# A helical minibinder against a Streptomyces SsgA family regulator

The surface that the binder covered on its target, an SsgA family sporulation/cell division regulator from Streptomyces, ran along a helix near the C-terminus and onto neighboring strands and loops. It mixed exposed hydrophobic side chains with acidic and basic ones. The binder was a 65-residue protein of three helices. All structures and outcomes here were computed, with effects on binding inferred from models of the complex rather than measured.

Target sequence: MSTNHIVQGGGFAADSGTTELELDCHVVMGQDCCLTLRLRFIYRMSDPYVVRLEFPSGSPDLPPVVWELSRELLWEGIRRPAGLGSVRIWPPCCRCGGGQLRILLKEAEETALLEVPFSKLYVWLVSDSFGLVPMGTESRLIEWDAVVRRLRDDR

Starting binder sequence: SADELYDEFVDAIAANKGDIDRMIEIAREFIREVRASGFPESEKRELIRIAKRFINKLLAIRLGQ

Computed backbone of the complex, before any changes:
């Protein structure tokens, strides 16, 4: 005989295979400008090679600004300086302390340097994102038809 | 037209699904064709931006494999 709790809980699957982390990060723009912004890091099983980084827009009518980062590059950059395309990542300086991972984002003439709390990002990446899709197993989840469809829609 | 060139690009990618190195090559050829075209500069910038984002996604996939 089933109870309501057991029947409903047992039949409830994880929704989209998504995990999110919100962090207060320092964003350095120019010589005297350092802002604290609440950034969202998002990992989805449906796009398993990518960590999505969302910046809040200044207007509620505008969508967030989105960057797509290689998960592998982020994992590499946590351990040693790494770069791919418009993204450069550095681990915290062991001599300086501070515990901040640095991410440099360049697009056209715009540059943003992010200082991200290392321990929180590290735990989320290796616990939550690797828990959804273990590192090195991403190819089983890639949906090439969806990749092509998104490319056609980008025009 | 630019729309026709873009559709040919996407069709070529679709014909090579799963072959990451070939898809990168196709996207780089597309960028060269756009640069050599007579299309307006704003349209060239948009097409190149799209193709470069796609190449970056392919590089992320390749790096993880």
């Amino acid at each position: 005989m089933s109870t309501n709790h057991i029947v409903q809980g047992g039949g409830f699957a994880a929704d989209s295979g998504t995990t999110e982390l919100e962090l207060d990060c320092h964003v350095v723009m120019g010589q005297d400008c350092c802002l604290t912004l609440r950034l969202r890091f998002i990992y989805r099983m449906s796009d398993p090679y990518v960590v999505r980084l969302e910046f809040p827009s200044g207007s509620p009518d505008l969508p967030p600004v989105v960057w797509e980062l290689s998960r592998e590059l982020l994992w590499e950059g946590i351990r040693r300086p790494a770069g791919l395309g418009s993204v450069r990542i550095w681990p915290p300086c062991c001599r300086c302390g501070g515990g901040q991972l640095r991410i440099l984002l360049k697009e056209a003439e715009e540059t943003a340097l992010l200082e991200v709390p290392f321990s929180k990002l590290y735990v989320w990446l290796v616990s939550d994102s690797f828990g959804l899709v273990p590192m090195g197993t991403e190819s089983r989840l890639i949906e090439w038809d969806a990749v092509v469809r998104r490319l056609r829609d980008d025009r | 037209s630019a729309d026709e060139l873009y559709d040919e690009f996407v069709d070529a990618i679709a014909a090579n699904k799963g072959d990451i190195d070939r898809m990168i090559e196709i996207a780089r050829e597309f960028i060269r064709e756009v640069r050599a075209s007579g299309f307006p500069e704003s349209e060239k910038r948009e097409l190149i931006r799209i193709a470069k984002r796609f190449i970056n996604k392919l590089l992320a996939i390749r790096l993880g494999q």

Each round made one mutation in the template, the best design up to that point, and compared the variant with it.

## Round 1: Ile61→Leu

The Ile61→Leu variant was predicted to engage the target about as strongly as the template did. In binder helix 3, Ile61 had rested against the target's Tyr49, Ile142 and Trp144. Leucine, equal in size but branched farther from the backbone, kept Tyr49 and Ile142 and let go of Trp144. The binder also lost the salt bridge from Lys57 to target Asp47 and the contact of Ala60 with target Ser70. A similar aliphatic side chain apparently served this hydrophobic patch well enough. The template stayed as it was.

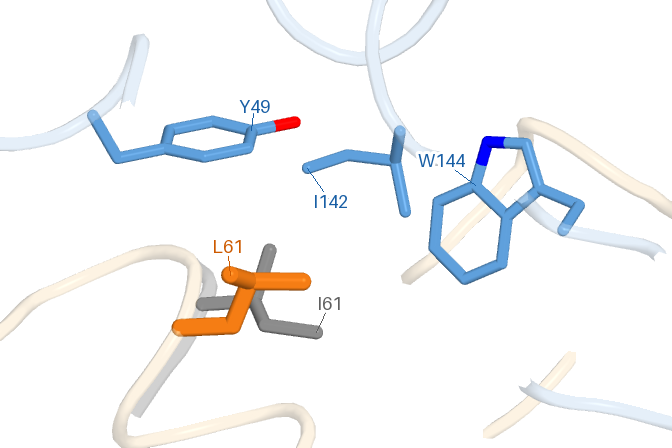
Ile61→Leu beside target Tyr49, Ile142 and Trp144, with the old binder laid onto the new pose, the old side chain in gray, the new one in orange and target residues in blue. Here and below, any dashes link polar atoms that lie close in one sampled model; the text counts only contacts that most of the models share.

## Round 2: Asp7→Gln

The binder bearing Asp7→Gln underperformed the template in the prediction. Asp7, in helix 1, had formed a salt bridge with target Arg152, whereas the neutral glutamine offered only a hydrogen bond. Binder Tyr6 also came away from Arg152, and the Lys57–Asp47 and Ala60–Ser70 contacts between binder and target disappeared. The arginine seemed to prefer a negatively charged partner, and Asp7 was kept.

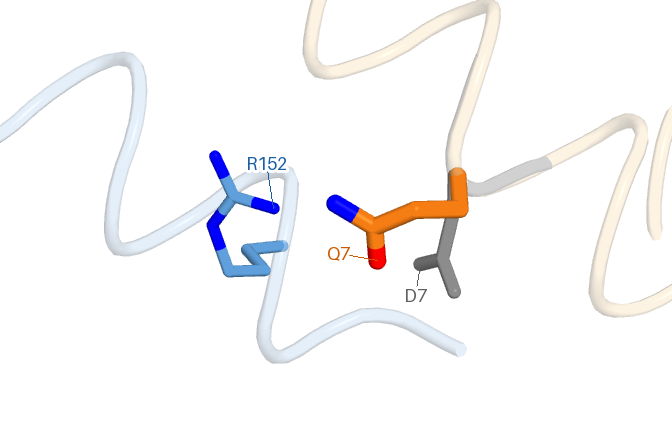
Asp7→Gln next to target Arg152, with the old binder laid onto the new pose.

## Round 3: Leu58→Ile

In modelled binding, Leu58→Ile against the template was a tie. Either side chain at this helix 3 position lay against target Trp144, whose broad ring suits aliphatic partners. Nearby, binder Lys57 replaced Phe54 against target Val147, and binder Arg53 gained a salt bridge to target Asp154. The links to target Asp47 and Ser70 were lost. These exchanges may have balanced out, and the mutation was not carried forward.

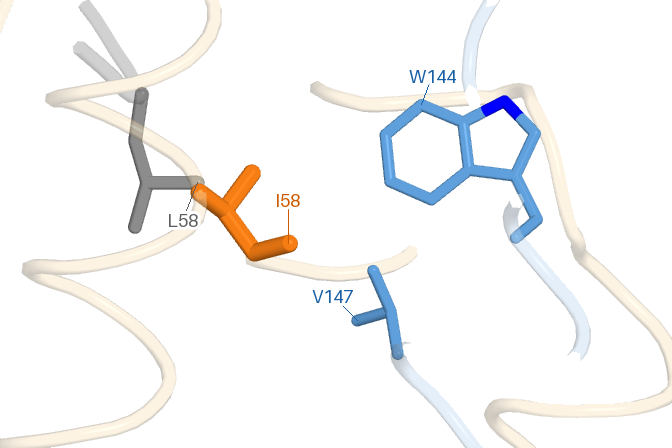
Leu58→Ile with target Trp144 and Val147.

## Round 4: Ala60→Gln

Ala60→Gln tended to leave predicted binding alone. The small alanine in helix 3 had touched target Ser70, while the longer, polar glutamine found no lasting partner. The backbone of binder Gly18 gained a hydrogen bond to target Ser139, and the bridge from Lys57 to target Asp47 dropped out. The Ser70 contact thus appeared to contribute little. The template retained Ala60.

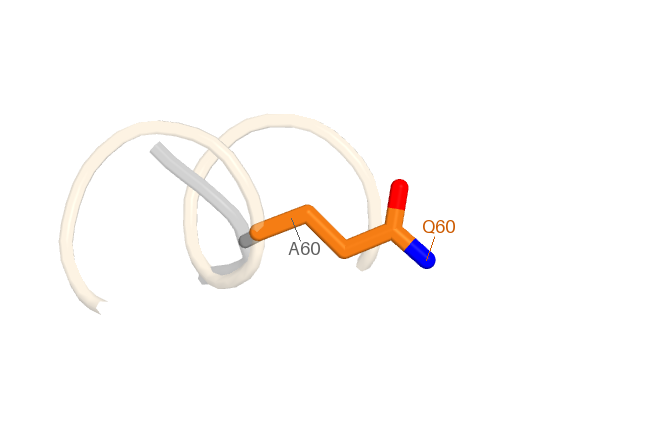
Ala60→Gln, with the old binder laid onto the new pose and no target residue near enough to be drawn.

## Round 5: Tyr6→Leu

The Tyr6→Leu variant was predicted to engage the target less strongly than the template did. From helix 1, Tyr6 had lain against target Arg152 and Arg155 and hydrogen-bonded to the backbone of Leu151. Leucine reached only Arg155, and the binder shifted on the target.

Binder Asp7 and Glu43 lost their salt bridges to Arg152 and Arg155 respectively, and Ala14 left target Val148. New links from Gly18 to target Ser139 and from Arg53 to target Asp154 did not make up the difference. Leucine was probably too short to span the arginines as the ring had, and it was discarded.

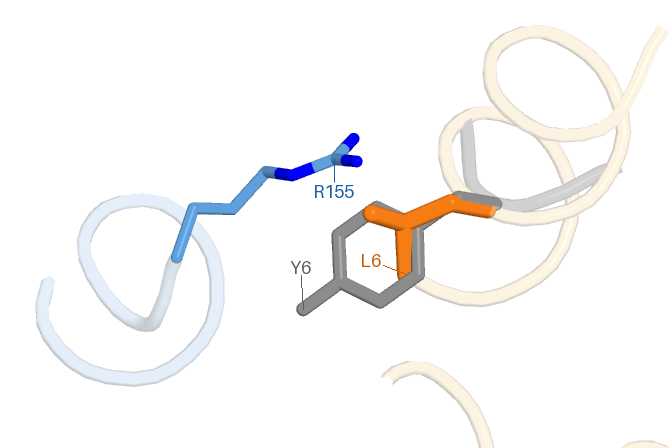
Tyr6→Leu near target Arg155, with the old binder laid onto the new pose.

## Round 6: Tyr6→Lys

The binder bearing Tyr6→Lys performed like the template in the model. Lysine gave up tyrosine's hydrogen bond to target Leu151, but it lay along Arg152 and hydrogen-bonded to the backbone at Arg152 and Asp154. It also brought a positive charge close to Arg155.

The binder shifted here too. Its Glu46 met Arg155 as Glu43 and Leu47 lost that residue, and Phe54 left target Val147. Ile20 reached target Tyr49, and Gly18 bonded to target Ser139. Lysine's reach and its backbone hydrogen bonds plausibly offset the repulsion. With no net gain, the template was unchanged.

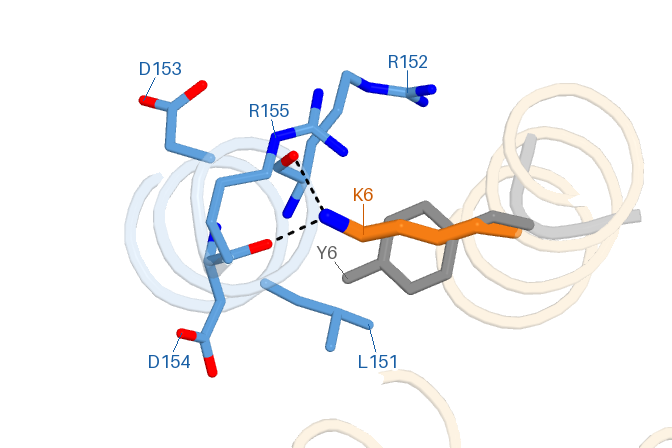
Tyr6→Lys beside the target stretch from Leu151 to Arg155, with the old binder laid onto the new pose.

## Round 7: Ile61→Asn

Ile61→Asn against the template gave the advantage in predicted binding to the template. Of isoleucine's target partners, asparagine kept Tyr49 but lost Ile142 and Trp144, and neighboring Ala60 left target Ser70. Leucine had given up Trp144 without a penalty, so the likelier causes were the loss of Ile142 and the placing of a polar amide on a hydrophobic patch. Ile61 remained.

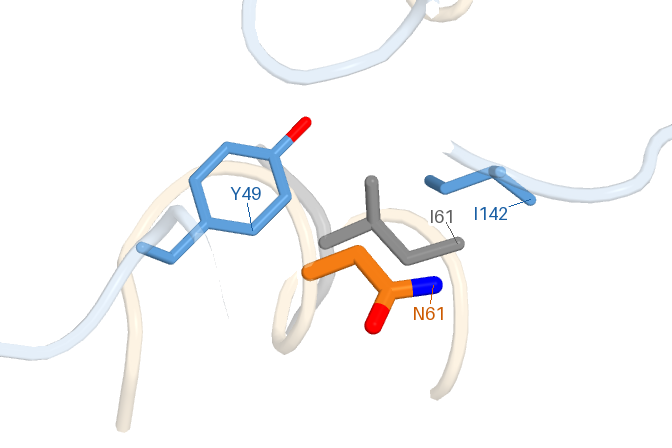
Ile61→Asn with target Tyr49 and Ile142, the old binder laid onto the new pose.

## Round 8: Tyr6→Glu

Tyr6→Glu tended to worsen predicted binding. The variant could not be placed reliably on the target, so no new contacts could be compared with those of tyrosine at Leu151, Arg152 and Arg155. An acid might have seemed a natural match for the arginines, but charge alone evidently did not replace the ring. Repulsion from target Asp154 or nearby backbone carbonyls was one possible reason. The mutation was dropped.

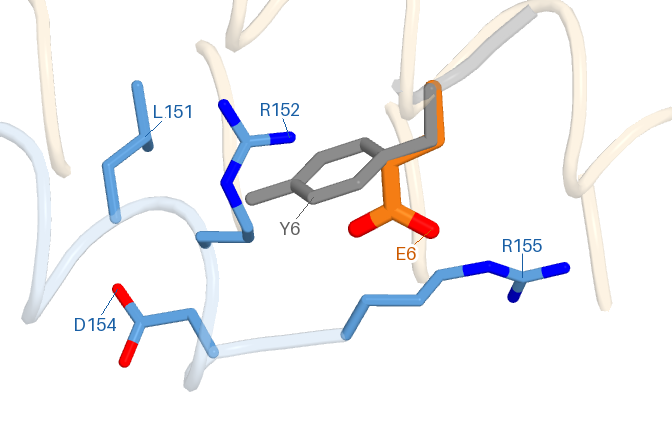
Tyr6→Glu with target Leu151, Arg152, Asp154 and Arg155, the variant laid onto the earlier design's pose.

## Round 9: Leu63→Asp

The Leu63→Asp variant engaged the target less strongly than the template did, according to the prediction. Near the end of helix 3, Leu63 had nestled against target Glu72 and Leu73, where aspartate held no stable contact. Binder Lys57, Ala60 and Ile61 also lost target Asp47, Ser70 and Trp144 respectively, although Arg53 gained its bridge to Asp154. A short acid was probably a poor neighbor for both a leucine and a glutamate. Leu63 was kept.

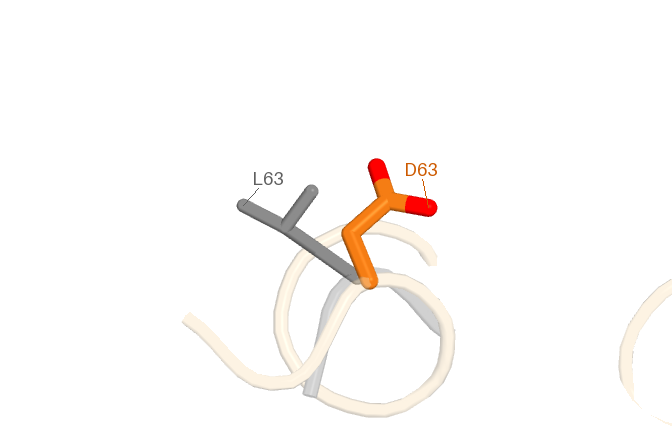
Leu63→Asp, with the old binder laid onto the new pose and no target residue within drawing distance.

## Round 10: Gly18→Pro

The binder bearing Gly18→Pro was predicted to outperform the template. Gly18, in the loop between helices 1 and 2, had only grazed target Trp144. Proline set its ring against the tryptophan, and binder Arg53 gained a contact with target Glu68. Proline often pairs well with aromatic rings, and it may also have stiffened the loop. This variant became the template.

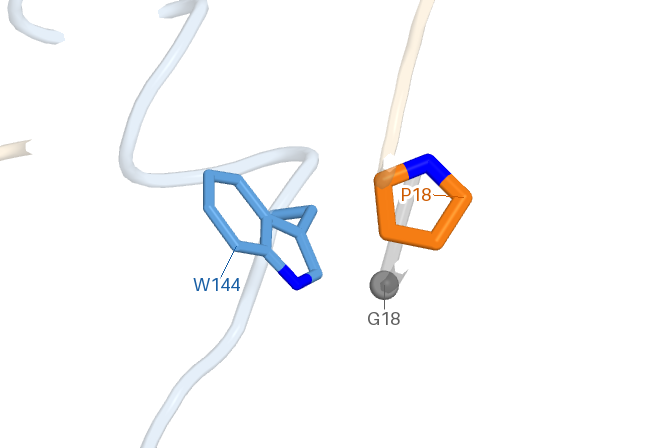
Gly18→Pro next to target Trp144.

## Round 11: Arg53→Val

Comparing Arg53→Val with the new template gave the template a large advantage in computed binding. Arg53 had extended from helix 3 to lie against target Glu68 and form a salt bridge with Asp154. With valine, the model found no dependable arrangement of the complex. Valine lacks the length and charge to serve those acids and is less favorable in a helix, any of which could have contributed. Arg53 stayed.

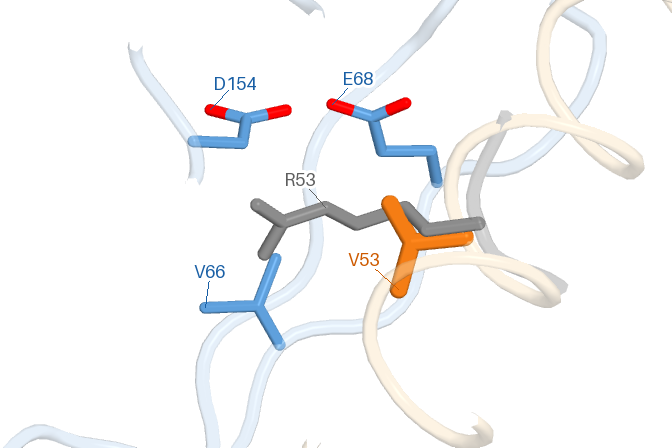
Arg53→Val with target Val66, Glu68 and Asp154, the variant laid onto the earlier design's pose.

## Round 12: Ile61→Trp

Ile61→Trp worsened predicted binding sharply. In this template, isoleucine sat against target Tyr49 and Trp144, while the tryptophan variant had no trustworthy placement from which to read contacts. Taken with the leucine and asparagine results, this suggested a site that needed a hydrophobic side chain but had no room for a bulky one. The template was unchanged.

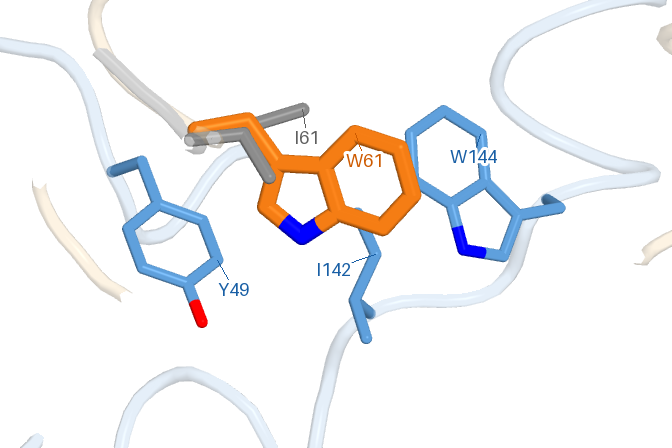
Ile61→Trp among target Tyr49, Ile142 and Trp144, with the variant laid onto the earlier design's pose.

## Round 13: Tyr6→Phe

The Tyr6→Phe variant was predicted to engage the target more strongly than the template did. Removing the hydroxyl cost the hydrogen bond to the backbone of target Leu151, but the ring still rested on Leu151, Arg152 and Arg155.

Together with the leucine, lysine and glutamate variants, this suggested that the ring's broad contact mattered more than that bond. The contacts alone did not explain the gain, though the hydroxyl may have been costly to strip of water. Phe6 joined Pro18 in the template.

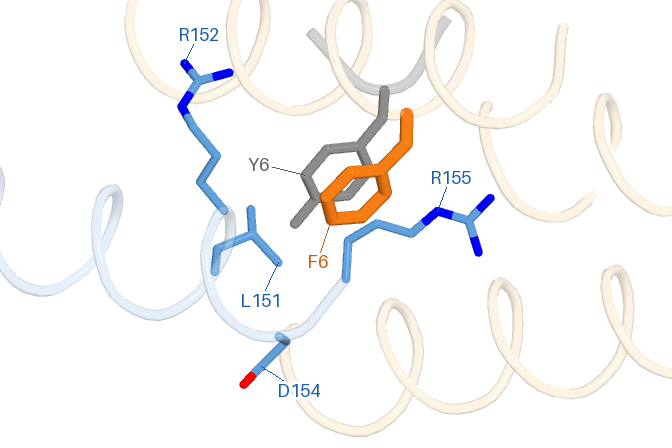
Tyr6→Phe with target Leu151, Arg152, Asp154 and Arg155.

## Round 14: Leu63→Phe

The binder bearing Leu63→Phe fell far short of the template in the prediction. Leu63 had by now fitted against target Glu72, Leu73 and Leu84, whereas phenylalanine merely brushed Ser70 and Glu72. Binder Arg62 gained a salt bridge to Glu72, but Arg53 left target Glu68, and Lys57 lost its bridges to Asp47 and Glu68. The rigid ring seemed unable to settle where leucine had, disturbing contacts farther along helix 3. It was not kept.

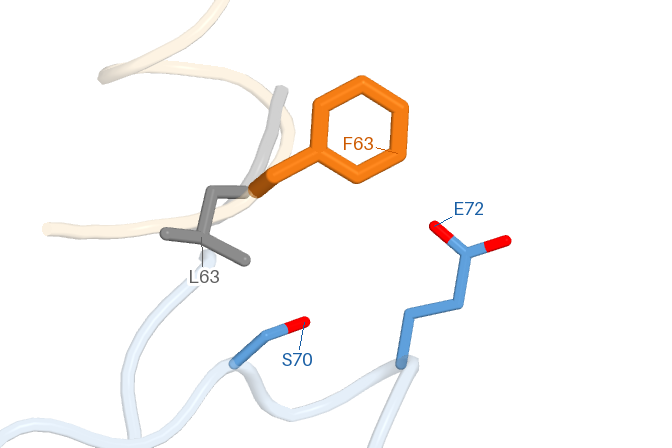
Leu63→Phe near target Ser70 and Glu72, with the old binder laid onto the new pose.

## Round 15: Lys52→Asn

Lys52→Asn against the template gave the advantage in modelled binding to the variant. Lys52, in helix 3, had scarcely reached target Ala108. Asparagine settled against Glu107, and binder Ala60 gained a contact with target Tyr49. The compact, neutral side chain may have let the helix seat more closely. Lysine had formed no salt bridge with Glu107, so its charge had apparently been doing little there. Asn52 was carried into the template.

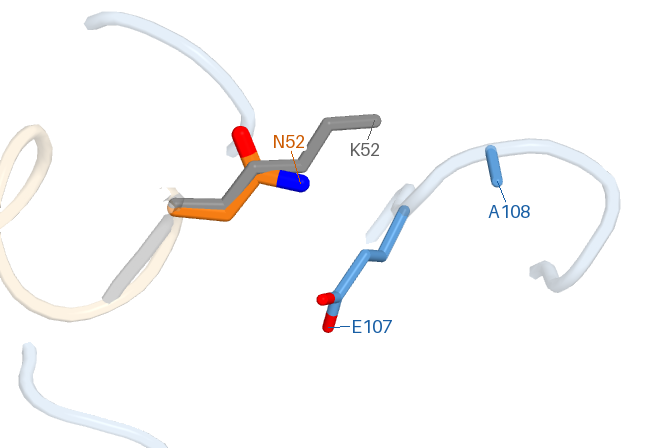
Lys52→Asn with target Glu107 and Ala108.

## Round 16: Leu63→Phe with Asn52 present

On the updated template, Leu63→Phe greatly worsened predicted binding. Phenylalanine gave up leucine's hold on target Glu72, Leu73 and Leu84 and only skimmed Ser70. Binder Arg53 lost target Val66 and Glu68, and Phe54 lost Val147. Gains from Pro18 to target Ser139, Ile20 to Tyr49 and Arg62 to Glu72 did not compensate. Seen on both templates, the penalty pointed to a need for leucine's shape as well as its hydrophobicity. Leu63 remained.

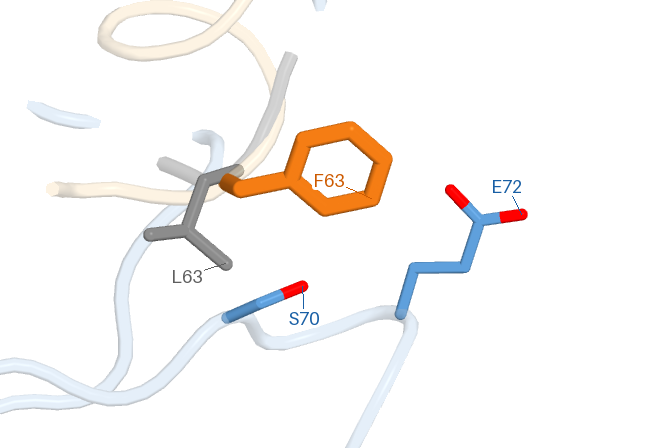
Leu63→Phe on the Asn52 template near target Ser70 and Glu72, with the old binder laid onto the new pose.

## The final design

The best design combined Gly18→Pro, Tyr6→Phe and Lys52→Asn. It was predicted to bind far better than the starting binder, and its interface was modelled with confidence.

Final binder sequence: SADELFDEFVDAIAANKPDIDRMIEIAREFIREVRASGFPESEKRELIRIANRFINKLLAIRLGQ

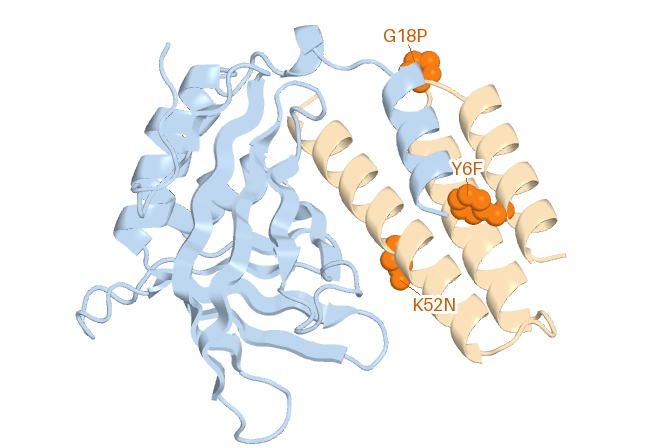
The whole final complex, with the target in pale blue, the binder in pale orange and side chains that differ from the start as orange spheres.

## What this target wants from a binder

The predictions favored hydrophobic cover for the target helix bearing Trp144, Val147, Val148 and Leu151. Binder Phe9, Val10, Ile13, Ala14, Ile20, Met23 and Phe54 supplied much of it, though none was mutated. Around Trp144, the models preferred proline to glycine at binder position 18 and accepted leucine or isoleucine at 58 and 61. Position 63 did best with leucine, set against target Leu73 and Leu84.

At target Arg152 and Arg155, the predictions favored an aromatic ring at binder position 6, ideally phenylalanine, with an acid beside it at 7. Lysine at 6 was tolerated. Target Glu68 and Asp154 were better served by the long, basic Arg53 than by valine, while a small neutral amide suited position 52 beside Glu107. Position 60 accepted either alanine or glutamine.

The changes to avoid, by these predictions, were leucine or glutamate at 6, glutamine at 7, valine at 53, and either a short polar side chain or a bulky aromatic one at 61 or 63.